Substitutions in a minibinder against formate dehydrogenase

A phenylalanine, one helical turn from a tyrosine, marks a largely helical site on a formate dehydrogenase from Bacillaceae, here the target of an 87-residue, four-helix minibinder. All structures and changes in binding are computed, not measured.

Target sequence: MNPLQKRFSLIRGKFFERAIDCVTPELASIQPVGFNNTIHWHLGHTLFVTEKFLLDHPRAGNLPDNYVNFFAQGTSPADWTDAVPSYSVLIQQFKEQLDRLLAIPEERLNEKLEKPFKGFTTYSEMVNLALFHETYHMGQIHAMLRVINAAQK

Starting binder: MAEELPRLAIREAADAVVDFFVEEMREDDGGEATEEEYDSLREFLFRILKTPNDEIEDLVEEYAEETQDDPVFNYFVKIAKAFVEII

Structure prediction before any mutation:
Amino acid sequence: MNPLQKRFSLIRGKFFERAIDCVTPELASIQPVGFNNTIHWHLGHTLFVTEKFLLDHPRAGNLPDNYVNFFAQGTSPADWTDAVPSYSVLIQQFKEQLDRLLAIPEERLNEKLEKPFKGFTTYSEMVNLALFHETYHMGQIHAMLRVINAAQK
Amino acid sequence: MAEELPRLAIREAADAVVDFFVEEMREDDGGEATEEEYDSLREFLFRILKTPNDEIEDLVEEYAEETQDDPVFNYFVKIAKAFVEII
């Protein structure tokens, strides 16, 4: 496993997944005081963005096409329909996505992007952006859970 | 009962991400970071992780201004600015 893939194993496979393992669908649907969204959304958003940035090239990723409507930047449960995946489905997809991330061949990390993204030119730079993004949403989920748990007491 | 992710694990994740950024830095980004610069990067990431979504852009702009004369921070600030647009 290359060093970048080891970081996804650590951040997602150890830290992020532990943060969500104890969150029930009921807790995940609560919008805590001081937050603009839910844990359910943050998980889906993290899954969607990582798929789009790291796994959607050279071919389409594995996620349904309608996830953009539920989890893209600027969305919330107010935008959701019956078609929104359950929290449990997202957890399973999150774990399966890690397997695909760990399978990224080492030579891909030095490849140039087909089209530069915000001044970034290599796949490795996109991995860095995705890791920063995942770490942030893990931190937000942790903070949300603390508020949720305090309110239920 | 829902258990919380330990604060140490969040700190370990932040430290790993900073190490990762330092590995990707180029000469026109100032090259290798000093220990003081390393600590600054770690602290900034840790602040971001604890900052609400609607306050992140202001935090990133503040840091970009504070570090604008030290190229070692260019790569990290570039990532943080791109990050603001996708969260």
């Amino acid at each position: 496993m290359n060093p970048l893939q080891k970081r996804f194993s650590l951040i997602r496979g150890k830290f992020f997944e532990r943060a969500i393992d104890c969150v029930t669908p009921e807790l995940a649907s609560i919008q805590p005081v001081g937050f603009n969204n839910t844990i359910h959304w943050h998980l889906g958003h993290t899954l969607f963005v990582t798929e789009k940035f790291l796994l959607d090239h050279p071919r389409a990723g594995n996620l349904p096409d309608n996830y953009v409507n539920f989890f893209a930047q600027g969305t919330s449960p107010a935008d959701w329909t019956d078609a929104v995946p359950s929290y449990s489905v997202l957890i399973q997809q999150f774990k399966e996505q890690l397997d695909r991330l760990l399978a990224i061949p080492e030579e891909r990390l030095n490849e140039k992007l087909e089209k530069p993204f915000k001044g970034f030119t290599t796949y490795s730079e996109m991995v860095n952006l995705a890791l920063f993004h995942e770490t942030y949403h893990m931190g937000q989920i942790h903070a949300m859970l603390r508020v949720i748990n305090a309110a239920q007491k | 009962m829902a258990e919380e992710l330990p604060r140490l694990a969040i700190r370990e994740a932040a430290d790993a991400v900073v190490d990762f950024f330092v590995e990707e830095m180029r000469e026109d980004d100032g090259g290798e970071a000093t220990e003081e610069e390393y600590d600054s990067l770690r602290e900034f990431l840790f602040r971001i992780l604890k900052t609400p979504n609607d306050e992140i852009e202001d935090l990133v702009e503040e840091y970009a201004e504070e570090t604008q004369d030290d190229p070692v921070f260019n790569y990290f600030v570039k990532i943080a600015k791109a990050f603001v647009e996708i969260i």

Each step modifies the incumbent, the best design so far. Substitutions are always in the binder, and residues given three-letter names are the target's unless marked otherwise.

Step 1 changes glutamate 3 to aspartate, alanine 9 to glutamine and alanine 82 to phenylalanine. In helix 1, the glutamate grazes Cys22 and Leu145 and alanine 9 meets Phe15; alanine 82, in helix 4, lies against Lys118, Phe120 and Leu129. Predicted binding drops sharply. No reliable placement emerges, perhaps because larger side chains do not fit where the alanines sit.

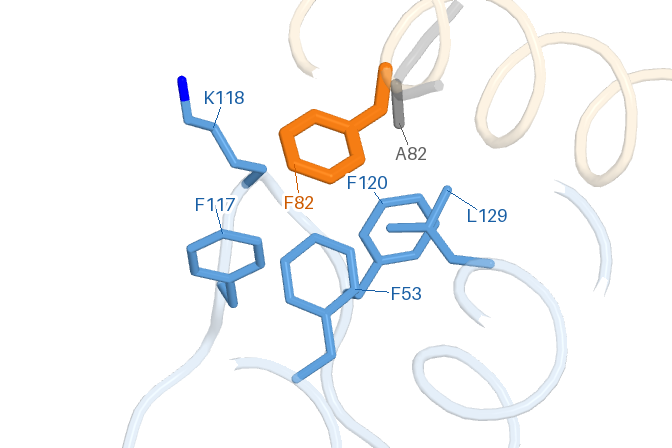
Alanine 82 to phenylalanine, with the old side chain gray, the new one orange, and target residues including Lys118, Phe120 and Leu129 blue. The close-ups each come from a single predicted structure, whose polar contacts are dashed; the discussion ignores those that don't recur across predictions.

Step 2 changes glutamate 4 to arginine, phenylalanine 21 to leucine, proline 52 to valine and glutamate 85 to valine. The phenylalanine rests on Asn128 and Phe132, and glutamate 85 pairs with Lys118. The modelled hold loosens greatly. The complex is too uncertain to interpret, though losing the ring or the salt bridge could contribute.

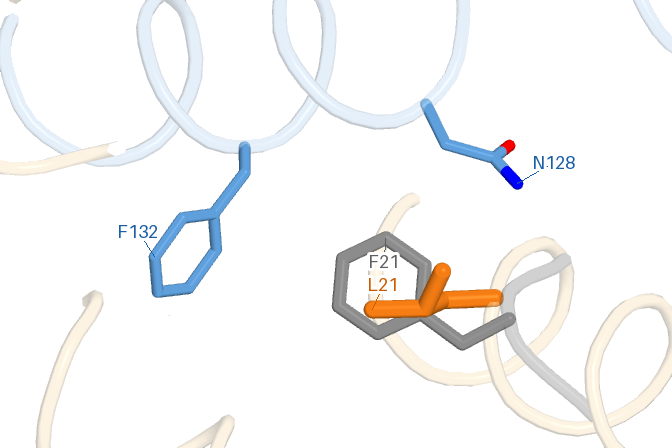
Phenylalanine 21 to leucine, overlaid on the earlier pose beside Asn128 and Phe132.

Step 3 changes leucine 5 to methionine, proline 6 to arginine, isoleucine 56 to leucine and tyrosine 75 to histidine. Leucine 5 touches Arg18, Ala19 and His142, the proline has no steady partner, the isoleucine meets Tyr136, and the tyrosine hydrogen-bonds to Asn128. The resulting binder is predicted to grip far more firmly and becomes the incumbent. The pose shifts: methionine reaches Val147, while arginine lies on Phe35 and hydrogen-bonds to the Gly34 backbone. Histidine keeps the Asn128 bond, and position 56 disengages. Reseating helix 1 may explain the gain, though no substitution is isolated.

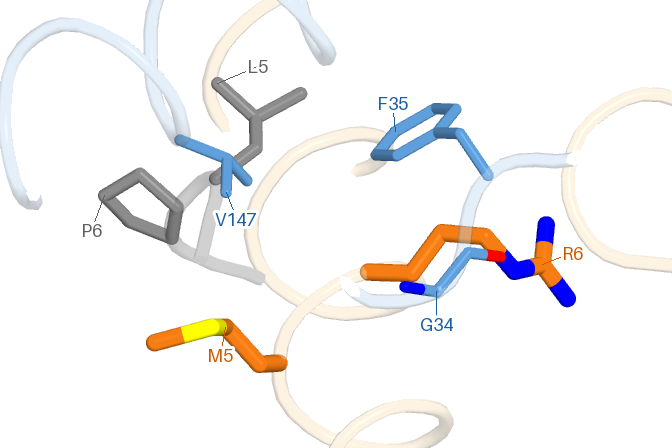
Leucine 5 to methionine and proline 6 to arginine near Gly34, Phe35 and Val147, with the old binder overlaid on the new pose.

Step 4 changes alanine 13 to glycine, glycine 31 to leucine, leucine 49 to phenylalanine and phenylalanine 83 to histidine. The alanine touches His142, Ala143 and Arg146, and position 31 lies in a free loop. Leucine 49, in helix 2, covers Tyr136, Gly139 and Gln140, while phenylalanine 83 meets Phe132, His133 and Tyr136. Computed binding is roughly preserved, and the incumbent stays. Both new rings keep these neighbours, suggesting some tolerance, although a backbone hydrogen bond with Gln140 disappears.

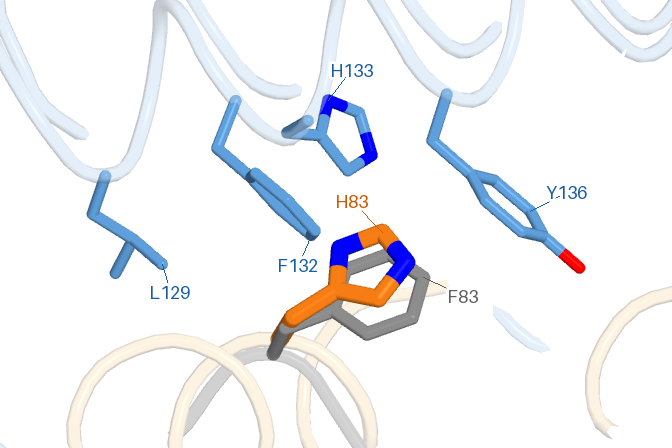
Phenylalanine 83 to histidine beside Phe132, His133 and Tyr136.

Step 5 changes methionine 5 to tyrosine, arginine 6 to leucine, glutamate 24 to arginine and phenylalanine 83 to tryptophan. Arginine 6 bonds to Gly34, and the glutamate pairs with Lys6 and Arg7. Binding falls steeply, according to the model. These polar links vanish, while tryptophan keeps the old ring's partners. A positive charge placed against Arg7 is one plausible cost.

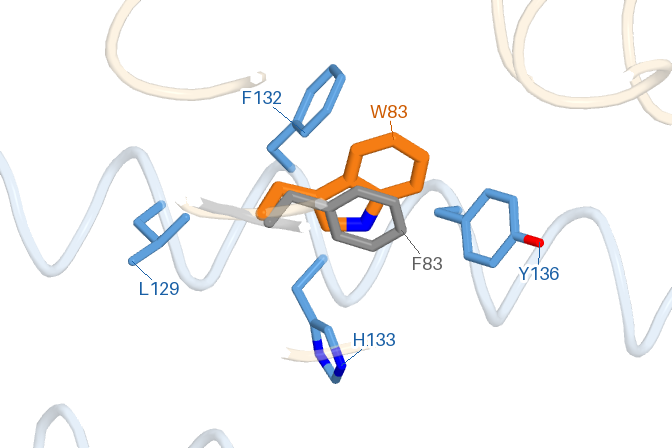
Phenylalanine 83 to tryptophan beside Phe132, His133 and Tyr136.

Step 6 changes leucine 8 to alanine, alanine 82 to glycine and isoleucine 87 to valine. The leucine has no lasting contact, alanine 82 sits against Phe120 and Leu129, and the terminal isoleucine makes backbone hydrogen bonds with His45 and His137. The predicted hold loosens markedly. Glycine only skims the target, and valine meets Tyr136 but loses His137, which may weaken the anchoring of the terminus.

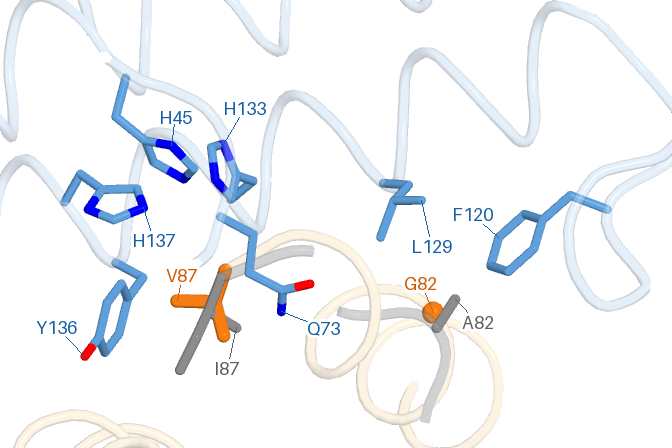
Isoleucine 87 to valine and alanine 82 to glycine, with His45, Phe120, Tyr136 and His137.

Step 7 changes glutamate 12 to arginine, phenylalanine 20 to tyrosine, glutamate 24 to aspartate and lysine 78 to glutamate. Glutamate 12 pairs with Arg146 and the lysine with Glu125, while the ring's partners include Leu10, Ile11 and Phe15. This binder is expected to grip far less firmly than the incumbent. Aspartate retains Arg7, but tyrosine leaves Ile11 and Phe15. Both charge reversals break salt bridges, and the new arginine probably repels Arg146.

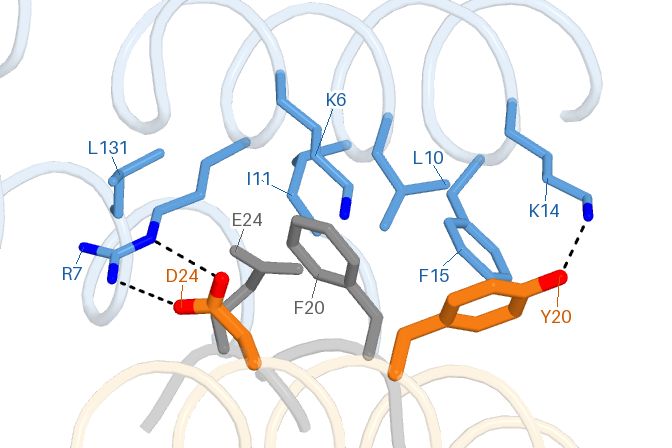
Phenylalanine 20 to tyrosine and glutamate 24 to aspartate, with Lys6, Arg7, Leu10, Ile11 and Phe15.

Step 8 changes alanine 13 to glycine, phenylalanine 21 to valine and leucine 49 to phenylalanine. Phenylalanine 21 lies across Leu131, Phe132 and Thr135. The mutant's computed binding is diminished. Valine scarcely reaches Phe132 and Thr135. Because the other two substitutions appear without net harm in step 4, the missing ring is the likeliest cause.

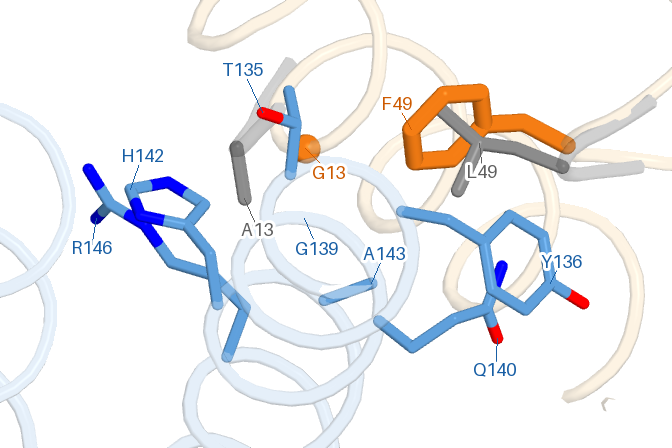
Leucine 49 to phenylalanine and alanine 13 to glycine, with Tyr136, Gly139, Gln140 and His142.

Step 9 changes alanine 13 to glycine, glutamate 24 to isoleucine and alanine 82 to glycine. The alanines face the surfaces around His142 and Phe120, and the glutamate pairs with Lys6 and Arg7. Predicted binding rises, making this the incumbent. Isoleucine lies against Arg7, which gains a salt bridge to binder Glu27, and binder Ile86 reaches Val49. Both glycines make only faint contact. Combining nonpolar packing and charge pairing at Arg7 may help, but credit belongs to the set.

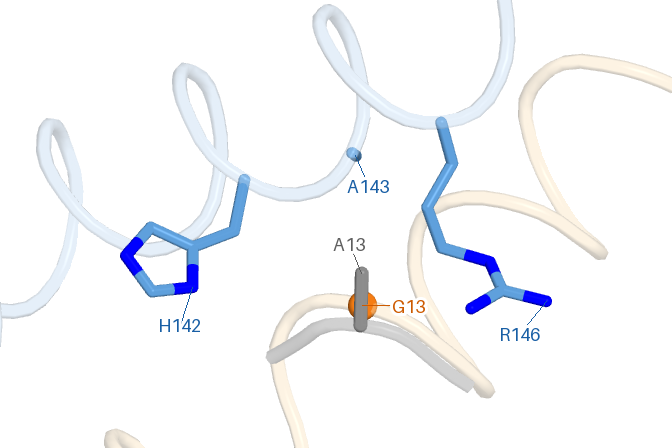
Alanine 13 to glycine opposite His142, Ala143 and Arg146.

Step 10 changes alanine 2 to leucine, glutamate 12 to glutamine, leucine 49 to phenylalanine and isoleucine 79 to methionine. The alanine brushes Val33, the glutamate pairs with Arg146, and the isoleucine meets Leu129 and Phe132. The modelled hold loosens. Methionine keeps both partners and adds Asn128, but phenylalanine loses Gln140. Glutamine offers Arg146 a neutral hydrogen bond, probably a poorer match than a salt bridge.

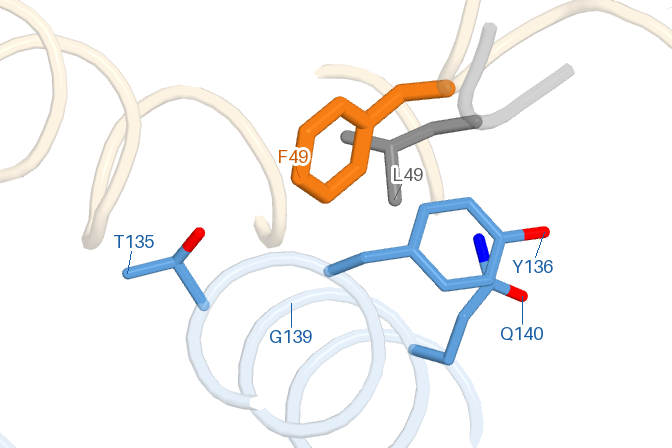
Leucine 49 to phenylalanine beside Thr135, Tyr136, Gly139 and Gln140.

Step 11 changes alanine 2 to leucine, isoleucine 10 to tyrosine, phenylalanine 20 to leucine and isoleucine 87 to histidine. Isoleucine 10 touches Ala143, the ring covers Leu10, Ile11 and Phe15, and the terminus bonds to His45 and His137. The predicted grip is much weaker. Tyrosine adds Phe35, but position 20 loses Phe15 and the terminus trades its histidine partners for Gln73. Either loss could matter.

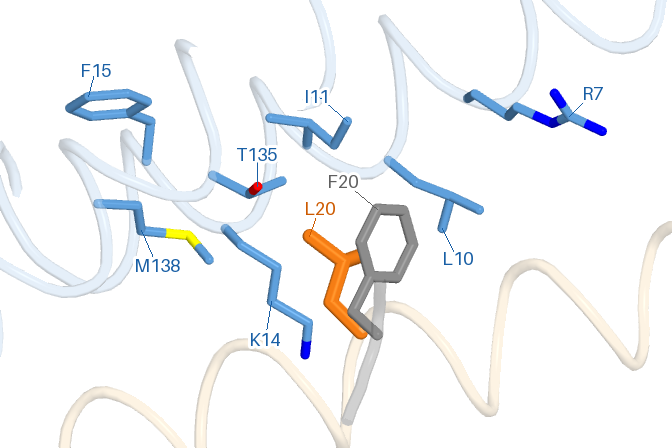
Phenylalanine 20 to leucine among Leu10, Ile11, Lys14, Phe15 and Met138.

Step 12 changes valine 17 to tryptophan, phenylalanine 20 to proline and phenylalanine 83 to tryptophan. The valine nestles among Phe15, Thr135 and Met138, a turn from phenylalanine 20. Computed binding is greatly diminished. Tryptophan 17 spreads as far as Arg18 and His142, but proline gives up Ile11 and Phe15. Lacking a backbone hydrogen-bond donor, it probably also distorts helix 1.

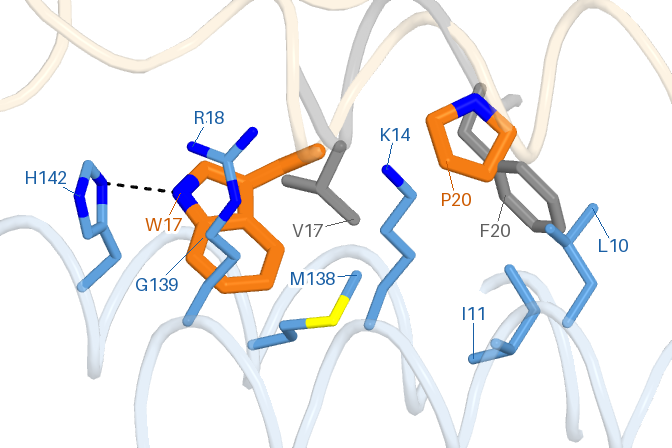
Valine 17 to tryptophan and phenylalanine 20 to proline, with Leu10, Lys14, Arg18, Met138 and His142.

Step 13 changes isoleucine 24 to glutamine, phenylalanine 83 to leucine, glutamate 85 to asparagine and isoleucine 87 to serine. Their partners include Arg7, Phe132, Lys118 and Tyr136, respectively. Binding drops heavily in the model. Leucine and asparagine retain their neighbours, whereas glutamine and serine make only glancing contact, suggesting that lost packing and terminal hydrogen bonds contribute.

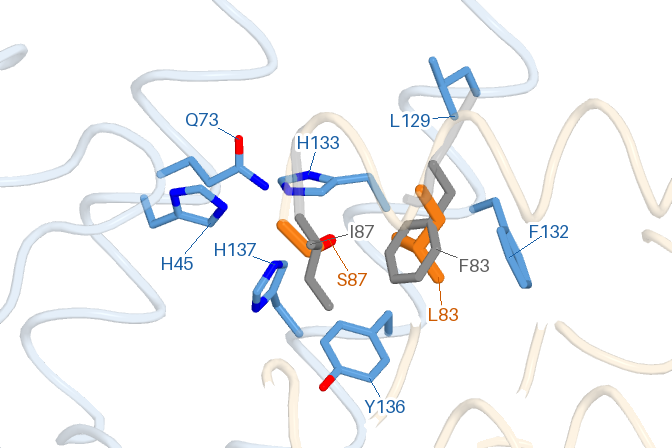
Isoleucine 87 to serine and phenylalanine 83 to leucine, with His45, Phe132, Tyr136 and His137.

Step 14 changes alanine 2 to tryptophan, glutamate 12 to tryptophan and lysine 78 to threonine. The alanine grazes Val33 and Gly34, the glutamate pairs with Arg146, and the lysine engages Gly119, Phe120 and Glu125. The predicted hold loosens severely. The binder cannot be placed with confidence, so blaming added bulk or removed charges remains conjecture.

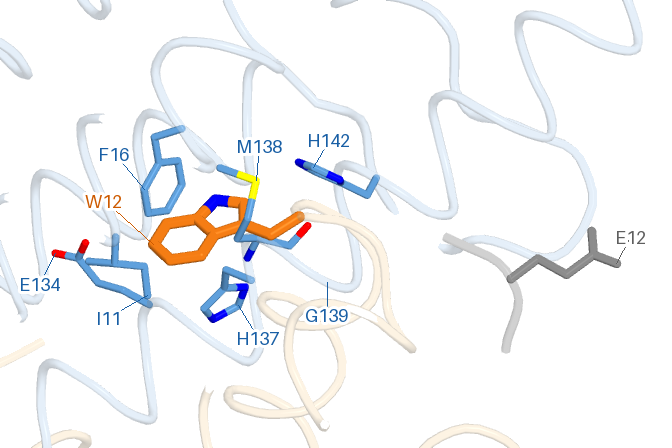
Glutamate 12 to tryptophan, overlaid on the earlier pose, with Ile11, Met138, Gly139 and His142.

Step 15 changes alanine 16 to serine, aspartate 28 to glutamate, leucine 45 to valine and leucine 49 to aspartate. Their partners include Phe15, Arg7, Phe132 and Tyr136, respectively. The result is expected to grip far less firmly. Glutamate keeps the Arg7 salt bridge, but serine disengages, valine hardly reaches Phe132, and aspartate 49 only hydrogen-bonds to Gln140. Reduced nonpolar coverage is the likely cost.

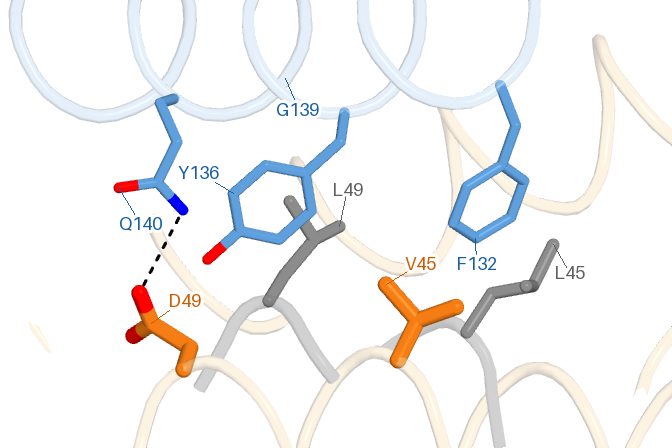
Leucine 49 to aspartate and leucine 45 to valine, with Phe132, Tyr136, Gly139 and Gln140.

Step 16 changes isoleucine 10 to valine, alanine 16 to leucine and isoleucine 48 to leucine. The first touches Ala143, the second Phe15, and the third Phe132 and Tyr136. Modelled binding is strongly diminished. Valine makes little contact, leucine 48 loses Tyr136, and leucine 16 meets Arg18, Met138 and His142. Binder Val17 also leaves Phe15, so added bulk may displace helix 1.

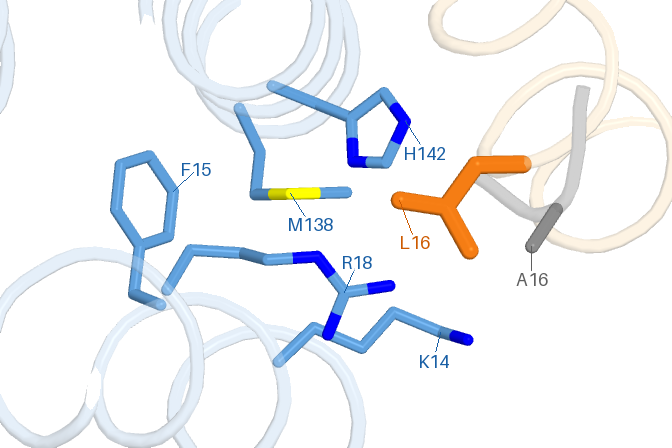
Alanine 16 to leucine among Phe15, Arg18, Met138 and His142.

The best design is that of step 9, which carries its own substitutions and those of step 3. Its interface is confidently modelled, and its predicted binding far exceeds that of the start.

Final binder: MAEEMRRLAIREGADAVVDFFVEIMREDDGGEATEEEYDSLREFLFRILKTPNDELEDLVEEYAEETQDDPVFNHFVKIAKGFVEII

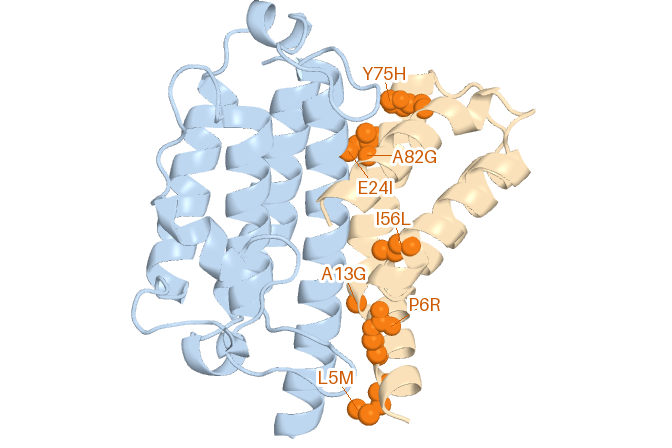
The final complex, with the target pale blue, the binder pale orange, and side chains that differ from the start as orange spheres.

The predictions favor nonpolar cover over the target's Phe132 and Tyr136, supplied by binder Phe21, Leu45, Ile48, Leu49, Phe76, Ile79 and Phe83. A second patch, around the target's Phe15, suits the binder's small Ala16, compact Val17 and aromatic Phe20. At the ends, binder Arg6 rests on the target's Gly34 and Phe35, while binder Ile86 and Ile87 add packing, with the terminal backbone bonded to the target's His45 and His137. Charges are best matched: binder Glu12 to Arg146, binder Lys78 to Glu125, and binder Glu27 and Asp28 to Arg7, beside a nonpolar position 24. Glycine is accommodated at binder positions 13 and 82. Although grouped substitutions leave individual effects uncertain, the predictions disfavor like charges across the interface, shrunken or acidic side chains over the aromatic patch, proline at position 20, and added bulk at positions 16, 17 and 82.